Side-chain changes in a nanobody modelled against an Adonisia turfae aspartyl protease

The starting design was a 116-residue nanobody, modelled with all three binding loops (CDR1 to CDR3) against a mostly stranded surface of an Adonisia turfae aspartyl protease. Every structure and binding outcome here was computed, and none was measured. Numbering runs sequentially along each chain, without an antibody scheme.

Target, possibly one domain of the protein: MAKDSTVAVATAPVAATATGVARVPIIQRRGGTPVIAVNFNGRRYPMILDTGASHTHITRAMANDLGINVVGQASVATASNSRAVVDVGYVESISVGNITHRNLPVSIGDAVPIGLLGNDVYKNFDVILQVNSVEFRPR

Starting nanobody: QVQLVESGGGLVQPGGRLRLSCAASGFPFSFADMQWYRQSPGTERELVAAIEALGDETDYGDSVKGRFTISRDNAKTTVYLEMNSLKPEDTATYYCSAEVFNKNYWGRGTQVTVSS

The two are predicted to dock like this:
């Protein structure tokens, strides 16, 4: 049943609280890993919250949809302790909860069916996983 | 246009300390491995320190290990070299280097002179 992971669901959440702590709804889980909505250039996409990923990764479909051009290729570490060559492009704006990045370089590829939100976005935040939400607390 | 601009060099006495900075622009910094090299007149350029793109893996030349620390701030697109317990042998021009898109890019260098 793939009907409920749509972009329309992802456009509803409140991004921040008065204390500077943001609680972001978990919209689904893939293999136990939370999926949350992330804004790319004002458009919401489902993203796996992957605490093991150093770089944020978007699918080629996302890159095409967002008009993101490949600016080159880079070598990145993989889970198999090897390095893989990936395409790289810039995202003008990424936001989730109270976190905003501009002009963030991301990897582009089709290794996974949806994007991965990597440590490059939230490294300066404590990430607290709850049953139905993720909390981002500034450090 | 790729730019690497080093700063923080100068004249310091033996046993002193300096902190070098390398401000980078024009490439996806968080995907670049970064290095510091140094060169004295009449010698070949030698690796001082290296740091992986987003990882914590670092490497150091034998002569500086334990005295120098490389770090990076990807939000500021800047690489640092903290230099402690400086010796006259550390006198050199220090160059920042980036490895990205199968190319190496170099800054103009900053002079470090360790002398009484």
């Amino acid at each position: 049943m793939a009907k409920d992971s749509t972009v329309a669901v992802a456009t509803a959440p409140v991004a921040a609280t008065a204390t500077g702590v943001a609680r972001v709804p978990i919209i689904q889980r893939r293999g136990g890993t939370p999926v949350i909505a992330v804004n790319f250039n004002g458009r919401r996409y489902p993203m796996i919250l992957d605490t093991g990923a150093s770089h944020t990764h978007i699918t080629r479909a996302m890159a095409n949809d967002l008009g993101i051009n490949v600016v080159g290729q880079a070598s990145v570490a993989t889970a198999s302790n090897s390095r893989a060559v990936v395409d790289v492009g810039y995202v003008e704006s990424i936001s989730v909860g109270n976190i905003t990045h501009r002009n963030l370089p991301v990897s582009i590829g089709d290794a996974v069916p949806i994007g991965l939100l990597g440590n490059d976005v939230y490294k300066n935040f404590d990430v607290i996983l709850q049953v139905n939400s993720v909390e981002f607390r500034p450090r | 246009q790729v730019q690497l601009v080093e700063s923080g060099g100068g004249l310091v006495q033996p046993g002193g300390r300096l902190r070098l900075s390398c401000a980078a622009s024009g490439f996806p910094f968080s995907f670049a491995d970064m290095q510091w090299y140094r060169q004295s007149p009449g010698t070949e350029r030698e690796l001082v320190a290296a740091i992986e793109a987003l990882g914590d893996e670092t490497d150091y030349g034998d002569s500086v290990k334990g005295r120098f620390t490389i770090s990076r701030d990807n939000a500021k697109t800047t690489v640092y070299l903290e230099m402690n317990s400086l010796k006259p042998e550390d006198t050199a021009t220090y160059y920042c280097s980036a490895e990205v898109f199968n190319k190496n890019y170099w800054g103009r260098g900053t002079q470090v002179t360790v002398s009484s």

In CDR1, Phe31 lay against target His55, Ala74, Val86, Val88, Pro105, Val106 and Ser107, and Pro28 against target Val88, Tyr90 and Pro105. The backbones of binder Phe27 and Ser30 hydrogen-bonded to target Tyr90 and His55, respectively. Binder Asp33 and Glu52 formed salt bridges with target Arg83. Leu54 in CDR2 rested on target Ser54 and His55, and Phe101 in CDR3 on target Val71 and Gly72. Each variant was made from, and compared with, the best design so far, called the parent.

The first variant combined p.Phe27Trp, p.Ser30Asp and p.Phe31Leu, and its predicted binding was judged far worse. No reliable pose emerged, leaving the new contacts unknown. Leucine may have covered too little of the largely nonpolar patch beneath binder position 31.

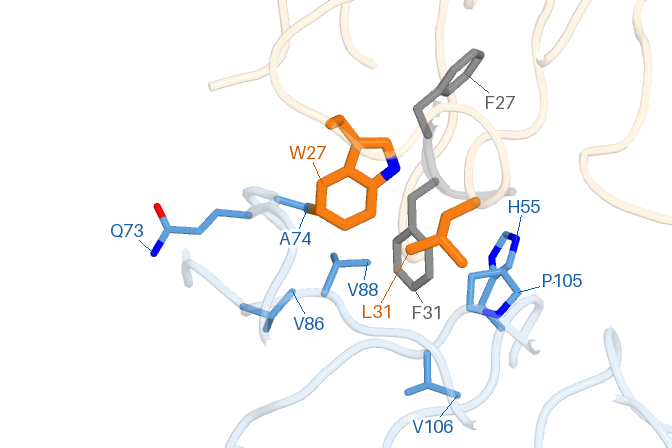
Binder p.Phe31Leu and p.Phe27Trp near target His55, Val88 and Pro105, with old side chains gray, new ones orange and target residues blue. Throughout, dashed lines are the polar contacts of just the one model drawn; some don't hold up in repeat predictions, and the text doesn't count them.

Carrying p.Ser30Leu, p.Phe31Tyr and p.Phe101Ile, the binder was predicted to be severely impaired, and it could not be placed with confidence. Tyrosine kept a ring at position 31 but added a hydroxyl, which is costly to bury without a partner. Either accompanying change could also have been responsible.

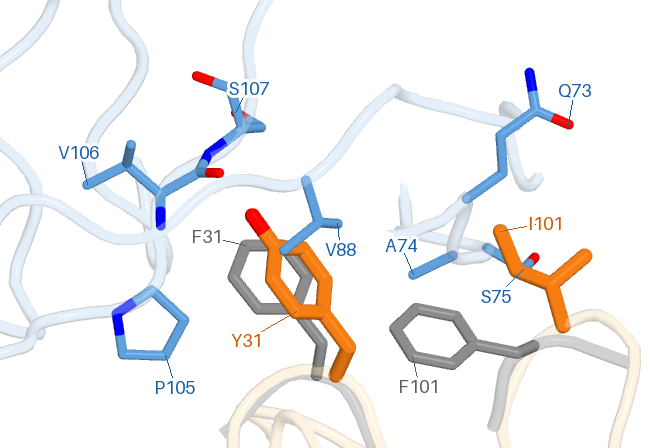
Binder p.Phe31Tyr and p.Phe101Ile, laid onto the parent's pose, near target Gln73, Ala74 and Val88.

As a result of p.Ser30Gly, p.Phe31Val and p.Leu54His, predicted affinity fell sharply. The pose was again uncertain. Valine has much less reach than phenylalanine, and histidine put a polar ring where leucine had met target Ser54 and His55.

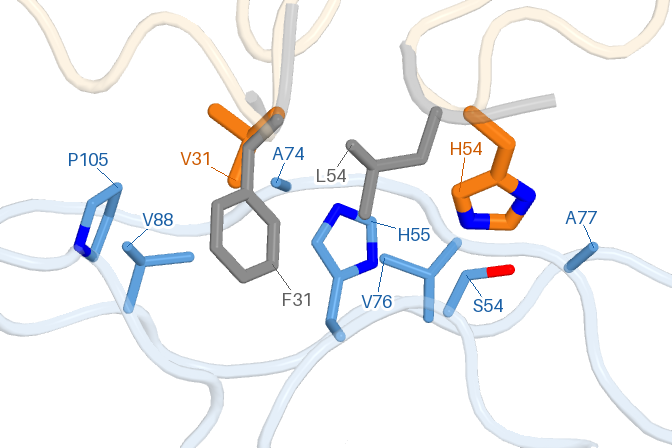
Binder p.Phe31Val and p.Leu54His, laid onto the parent's pose, near target Ser54, His55 and Val88.

The p.Pro28Leu, p.Ser30Tyr and p.Phe31Val form was expected to grip the target far less tightly. It had no dependable pose. Losing both proline's rigidity and the phenyl ring may have unsettled the way CDR1 met target Val88 and Pro105.

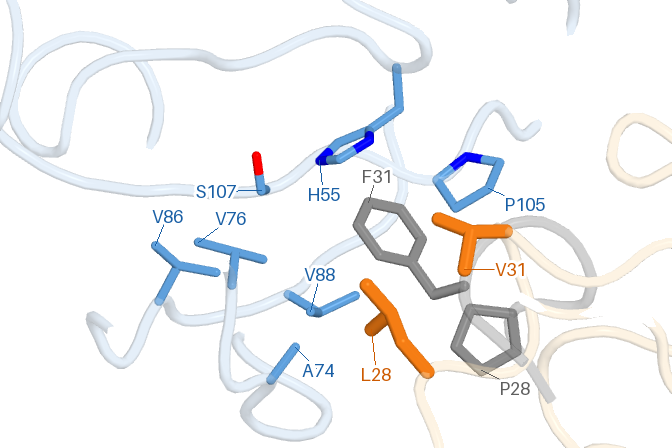
Binder p.Phe31Val and p.Pro28Leu near target His55, Val88 and Pro105.

Against the target, the p.Phe31Leu, p.Leu54Phe and p.Phe101Leu form performed far worse than the parent in the prediction. It gained a ring at one contact and gave up rings at the others, but with no trustworthy pose their effects could not be separated.

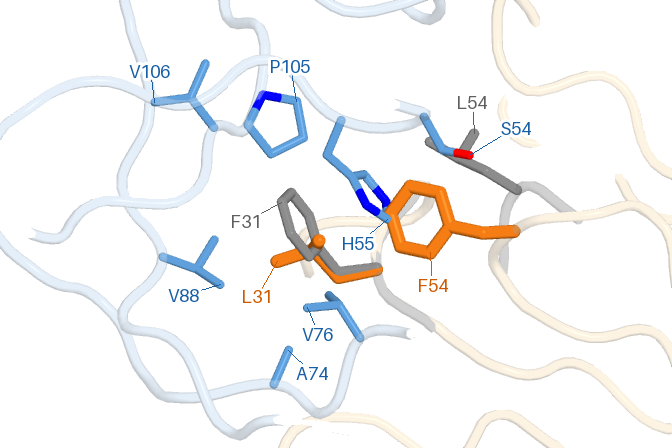
Binder p.Phe31Leu and p.Leu54Phe, laid onto the parent's pose, near target Ser54, His55 and Val88.

The p.Glu52Ser variant was assessed next, and its computed binding was worse. Glutamate had paired with target Arg83, whereas the short, neutral serine made no steady contact. The likely cost was giving up a salt bridge with nothing in return.

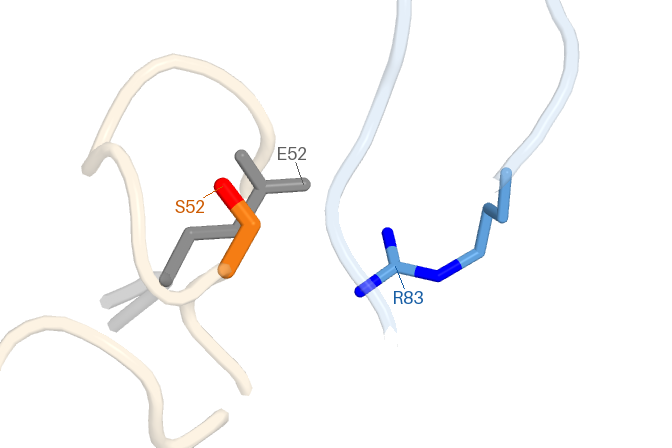
Binder p.Glu52Ser beside target Arg83.

With p.Phe27Tyr, p.Pro28Phe and p.Asp33Tyr, the binder was impaired in predicted binding. The pose shifted, and Tyr27 only grazed target Val9. Binder Phe28 spread over target Val71 to Ala74, Val88 and Tyr90, while Tyr33 reached target Ala77 to Ala79. Binder Glu52 and Leu54 also found new partners. However, both salt bridges to target Arg83 disappeared, and binder Phe31 left target Val106 and Ser107. The added packing apparently did not repay these losses.

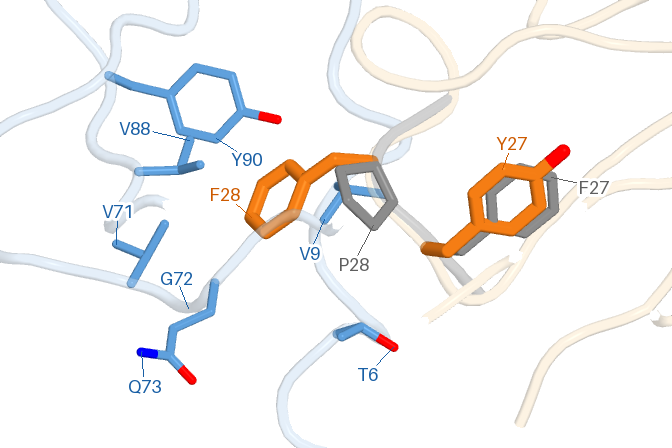
Binder p.Pro28Phe and p.Phe27Tyr near target Val9, Val71 and Tyr90, with the old binder laid onto the new pose.

Following p.Phe27Leu, p.Phe31Leu and p.Leu54Arg, modelled affinity dropped steeply. No convincing pose was found. CDR1 had lost aromatic bulk, and a long, charged side chain had replaced the leucine beside target His55; either might have hurt.

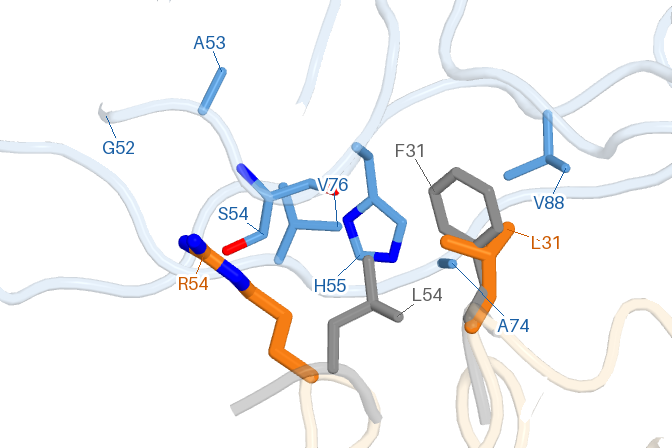
Binder p.Phe31Leu and p.Leu54Arg, laid onto the parent's pose, near target Ser54, His55 and Val88.

The p.Phe27Tyr, p.Pro28Arg and p.Phe101Ile form was predicted to hold the target much less tightly. Its placement was unresolved even though binder Phe31 remained, so that ring alone was not enough. Arginine may have suited proline's nonpolar site poorly, and isoleucine offered target Val71 and Gly72 no flat face.

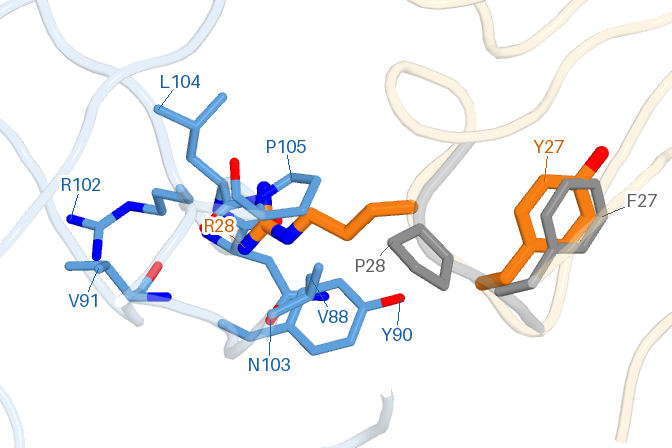
Binder p.Pro28Arg and p.Phe27Tyr, laid onto the parent's pose, near target Val88, Tyr90 and Pro105.

The p.Glu52Tyr, p.Leu54Gln and p.Phe101His form performed about on a par with the parent in the model. Binder Tyr52 lost the salt bridge and found no steady partner, and Pro28 left target Tyr90. Binder Gln54, though, hydrogen-bonded to target His55 and the Ala77 backbone, and His101 to target Gln73 and Ser75. These polar gains plausibly offset the losses, and the parent was retained.

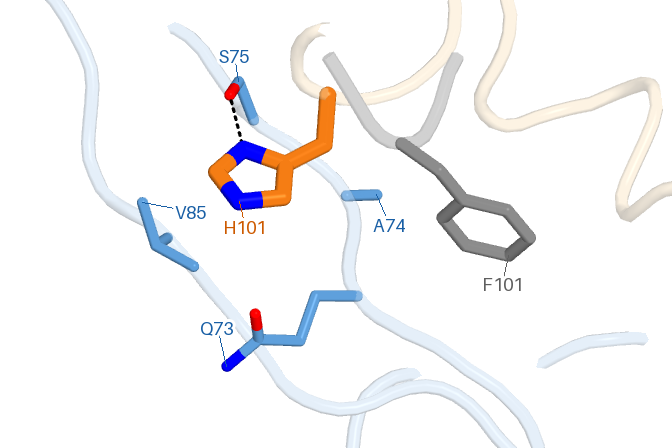
Binder p.Phe101His near target Gln73, Ala74, Ser75 and Val85, with the old binder laid onto the new pose.

When p.Leu54Phe was evaluated alone, its predicted binding was judged better. Phenylalanine met target Ser54 and His55 as leucine had, while the binder Ser30 backbone lost its hydrogen bond to target His55. These contacts did not explain the gain, although a flat ring may fit better against histidine. This variant became the parent.

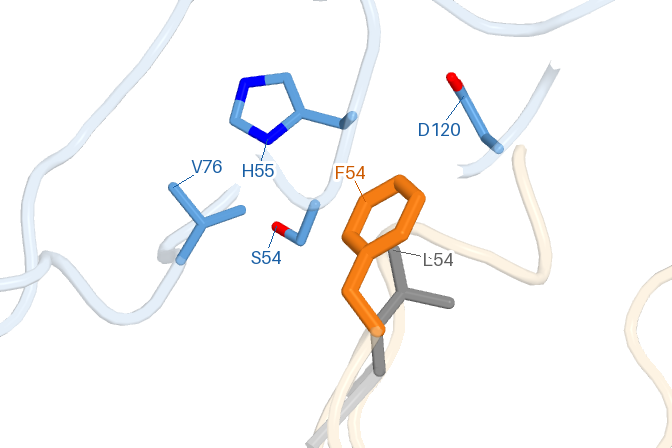
Binder p.Leu54Phe near target Ser54, His55 and Val76.

Carrying p.Phe31Trp, p.Glu52Val and p.Glu57Val, the binder was improved in computed binding. In a shifted pose, Trp31 kept most of phenylalanine's partners but not target Val76 or Val86. Binder Val52 packed against target Arg83 in place of the salt bridge, and Val57 brushed the same arginine, where Glu57 had made no steady contact. Binder Phe101 gained target Val88; Pro28 traded that valine for target Ala10 and Thr11; and Phe27 lost its hydrogen bond. Nonpolar packing may have compensated for the lost charge pair, though no single change could be credited. All three were carried forward.

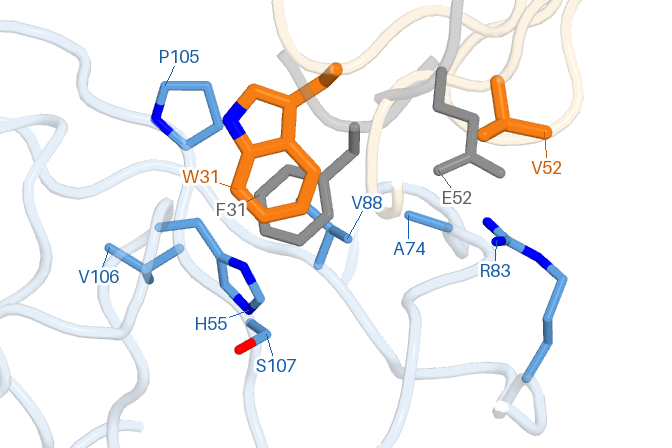
Binder p.Phe31Trp and p.Glu52Val near target His55, Arg83, Val88 and Pro105.

As a result of p.Ser30Gly, p.Asp33Glu and p.Asp56Gly, predicted affinity increased. None of the replaced residues had a steady contact in the parent. Glu33, one methylene longer than aspartate, formed a salt bridge with target Arg83 and a hydrogen bond with target Ser75. Binder Gly30 stayed clear, and Gly56 skimmed target Ala77. As the pose moved, binder Val52 gained target Ser75, Val76 and Ala77, while Phe54 left that valine. The longer acid was a plausible contributor, but the glycines may also have let the loops settle. This variant became the parent.

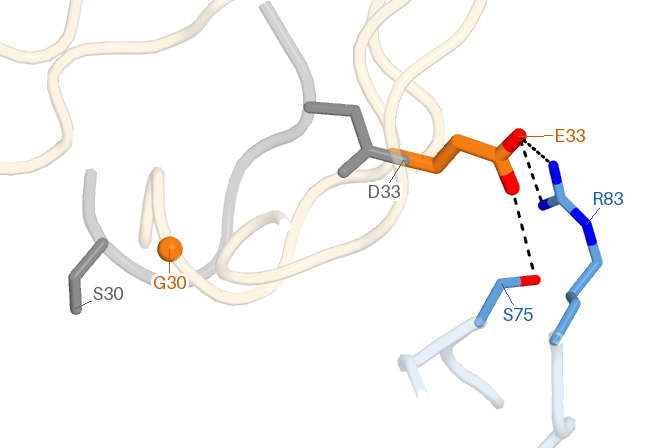
Binder p.Asp33Glu and p.Ser30Gly, with target Ser75 and Arg83.

The p.Gly26Asp, p.Phe54His and p.Phe101Leu form was expected to grip the target far less tightly. Binder position 26 remained without a steady contact. Binder His54 hydrogen-bonded to target Ser54 and, backbone to backbone, to Ala77. Binder Leu101 made a backbone bond with target Gln73 but lost phenylalanine's packing on target Val71, Tyr90 and Pro105, and binder Pro28 also left Pro105. The new hydrogen bonds seemingly could not replace that nonpolar coverage.

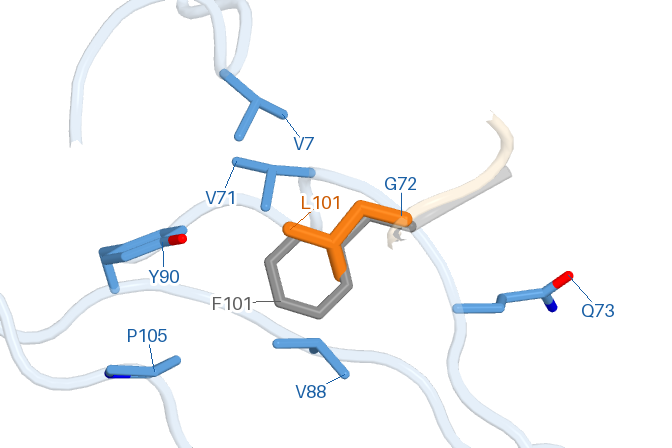
Binder p.Phe101Leu near target Val71, Gly72, Val88, Tyr90 and Pro105.

Against the target, the p.Phe54Ser, p.Gly56Phe and p.Tyr105Phe form was computed to perform far worse than the parent. Binder Ser54 gave up target Ser54 and His55 and only grazed Ala77. Binder Phe56 lay against target Ala77 and Asn81, while Val57 lost target Ser82; binder position 105 had no steady contact before or after. Small gains at binder Gly30 and Phe101 did not rescue it. Losing the ring at position 54 was a likely cause, though it was not isolated.

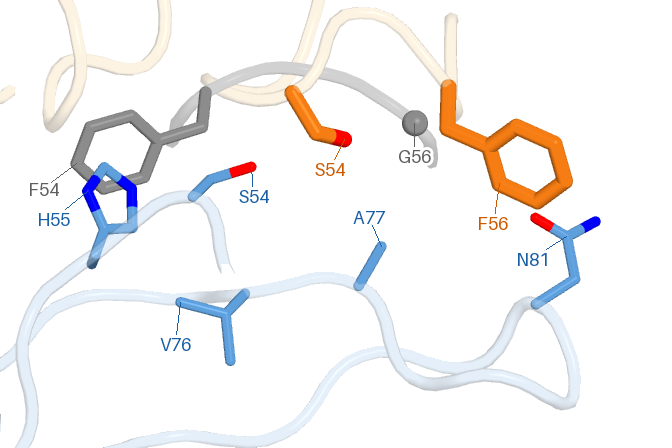
Binder p.Phe54Ser and p.Gly56Phe near target Ser54, His55, Ala77 and Asn81.

The best design overall carried p.Ser30Gly, p.Phe31Trp, p.Asp33Glu, p.Glu52Val, p.Leu54Phe, p.Asp56Gly and p.Glu57Val. It had a confidently modelled interface and was predicted to bind far better than the start.

Final nanobody: QVQLVESGGGLVQPGGRLRLSCAASGFPFGWAEMQWYRQSPGTERELVAAIVAFGGVTDYGDSVKGRFTISRDNAKTTVYLEMNSLKPEDTATYYCSAEVFNKNYWGRGTQVTVSS

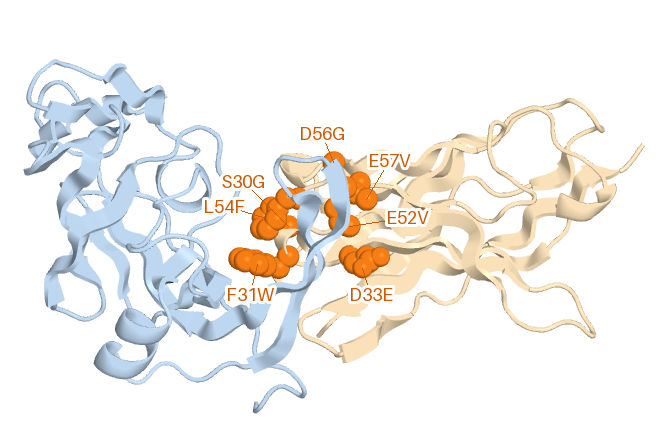
The final complex, with the target pale blue, the binder pale orange and side chains that differ from the start as orange spheres.

For this target, the predictions favored large, nonpolar rings at three binder positions: tryptophan at 31 over target His55, Ala74, Val88 and Pro105 to Ser107; phenylalanine at 54 against target Ser54 and His55; and phenylalanine at 101 across target Val71, Gly72, Val88, Tyr90 and Pro105. Only the preference at 54 was shown by a single change. They also favored keeping Pro28, valines at 52 and 57 along the target's Ser75 to Arg83 stretch, and acidic partners for that arginine, supplied by binder Glu33 and Asp59. Hydrogen bonds from binder Ala53 to target Ser75 and binder Asn102 to target Gln73 completed the interface.

The predictions disfavored combinations with leucine, valine or tyrosine at binder position 31, leucine or isoleucine at 101, histidine, serine or arginine at 54, or any tested replacement of Pro28. They also disfavored removing a salt bridge to target Arg83 without supplying other contacts in its place.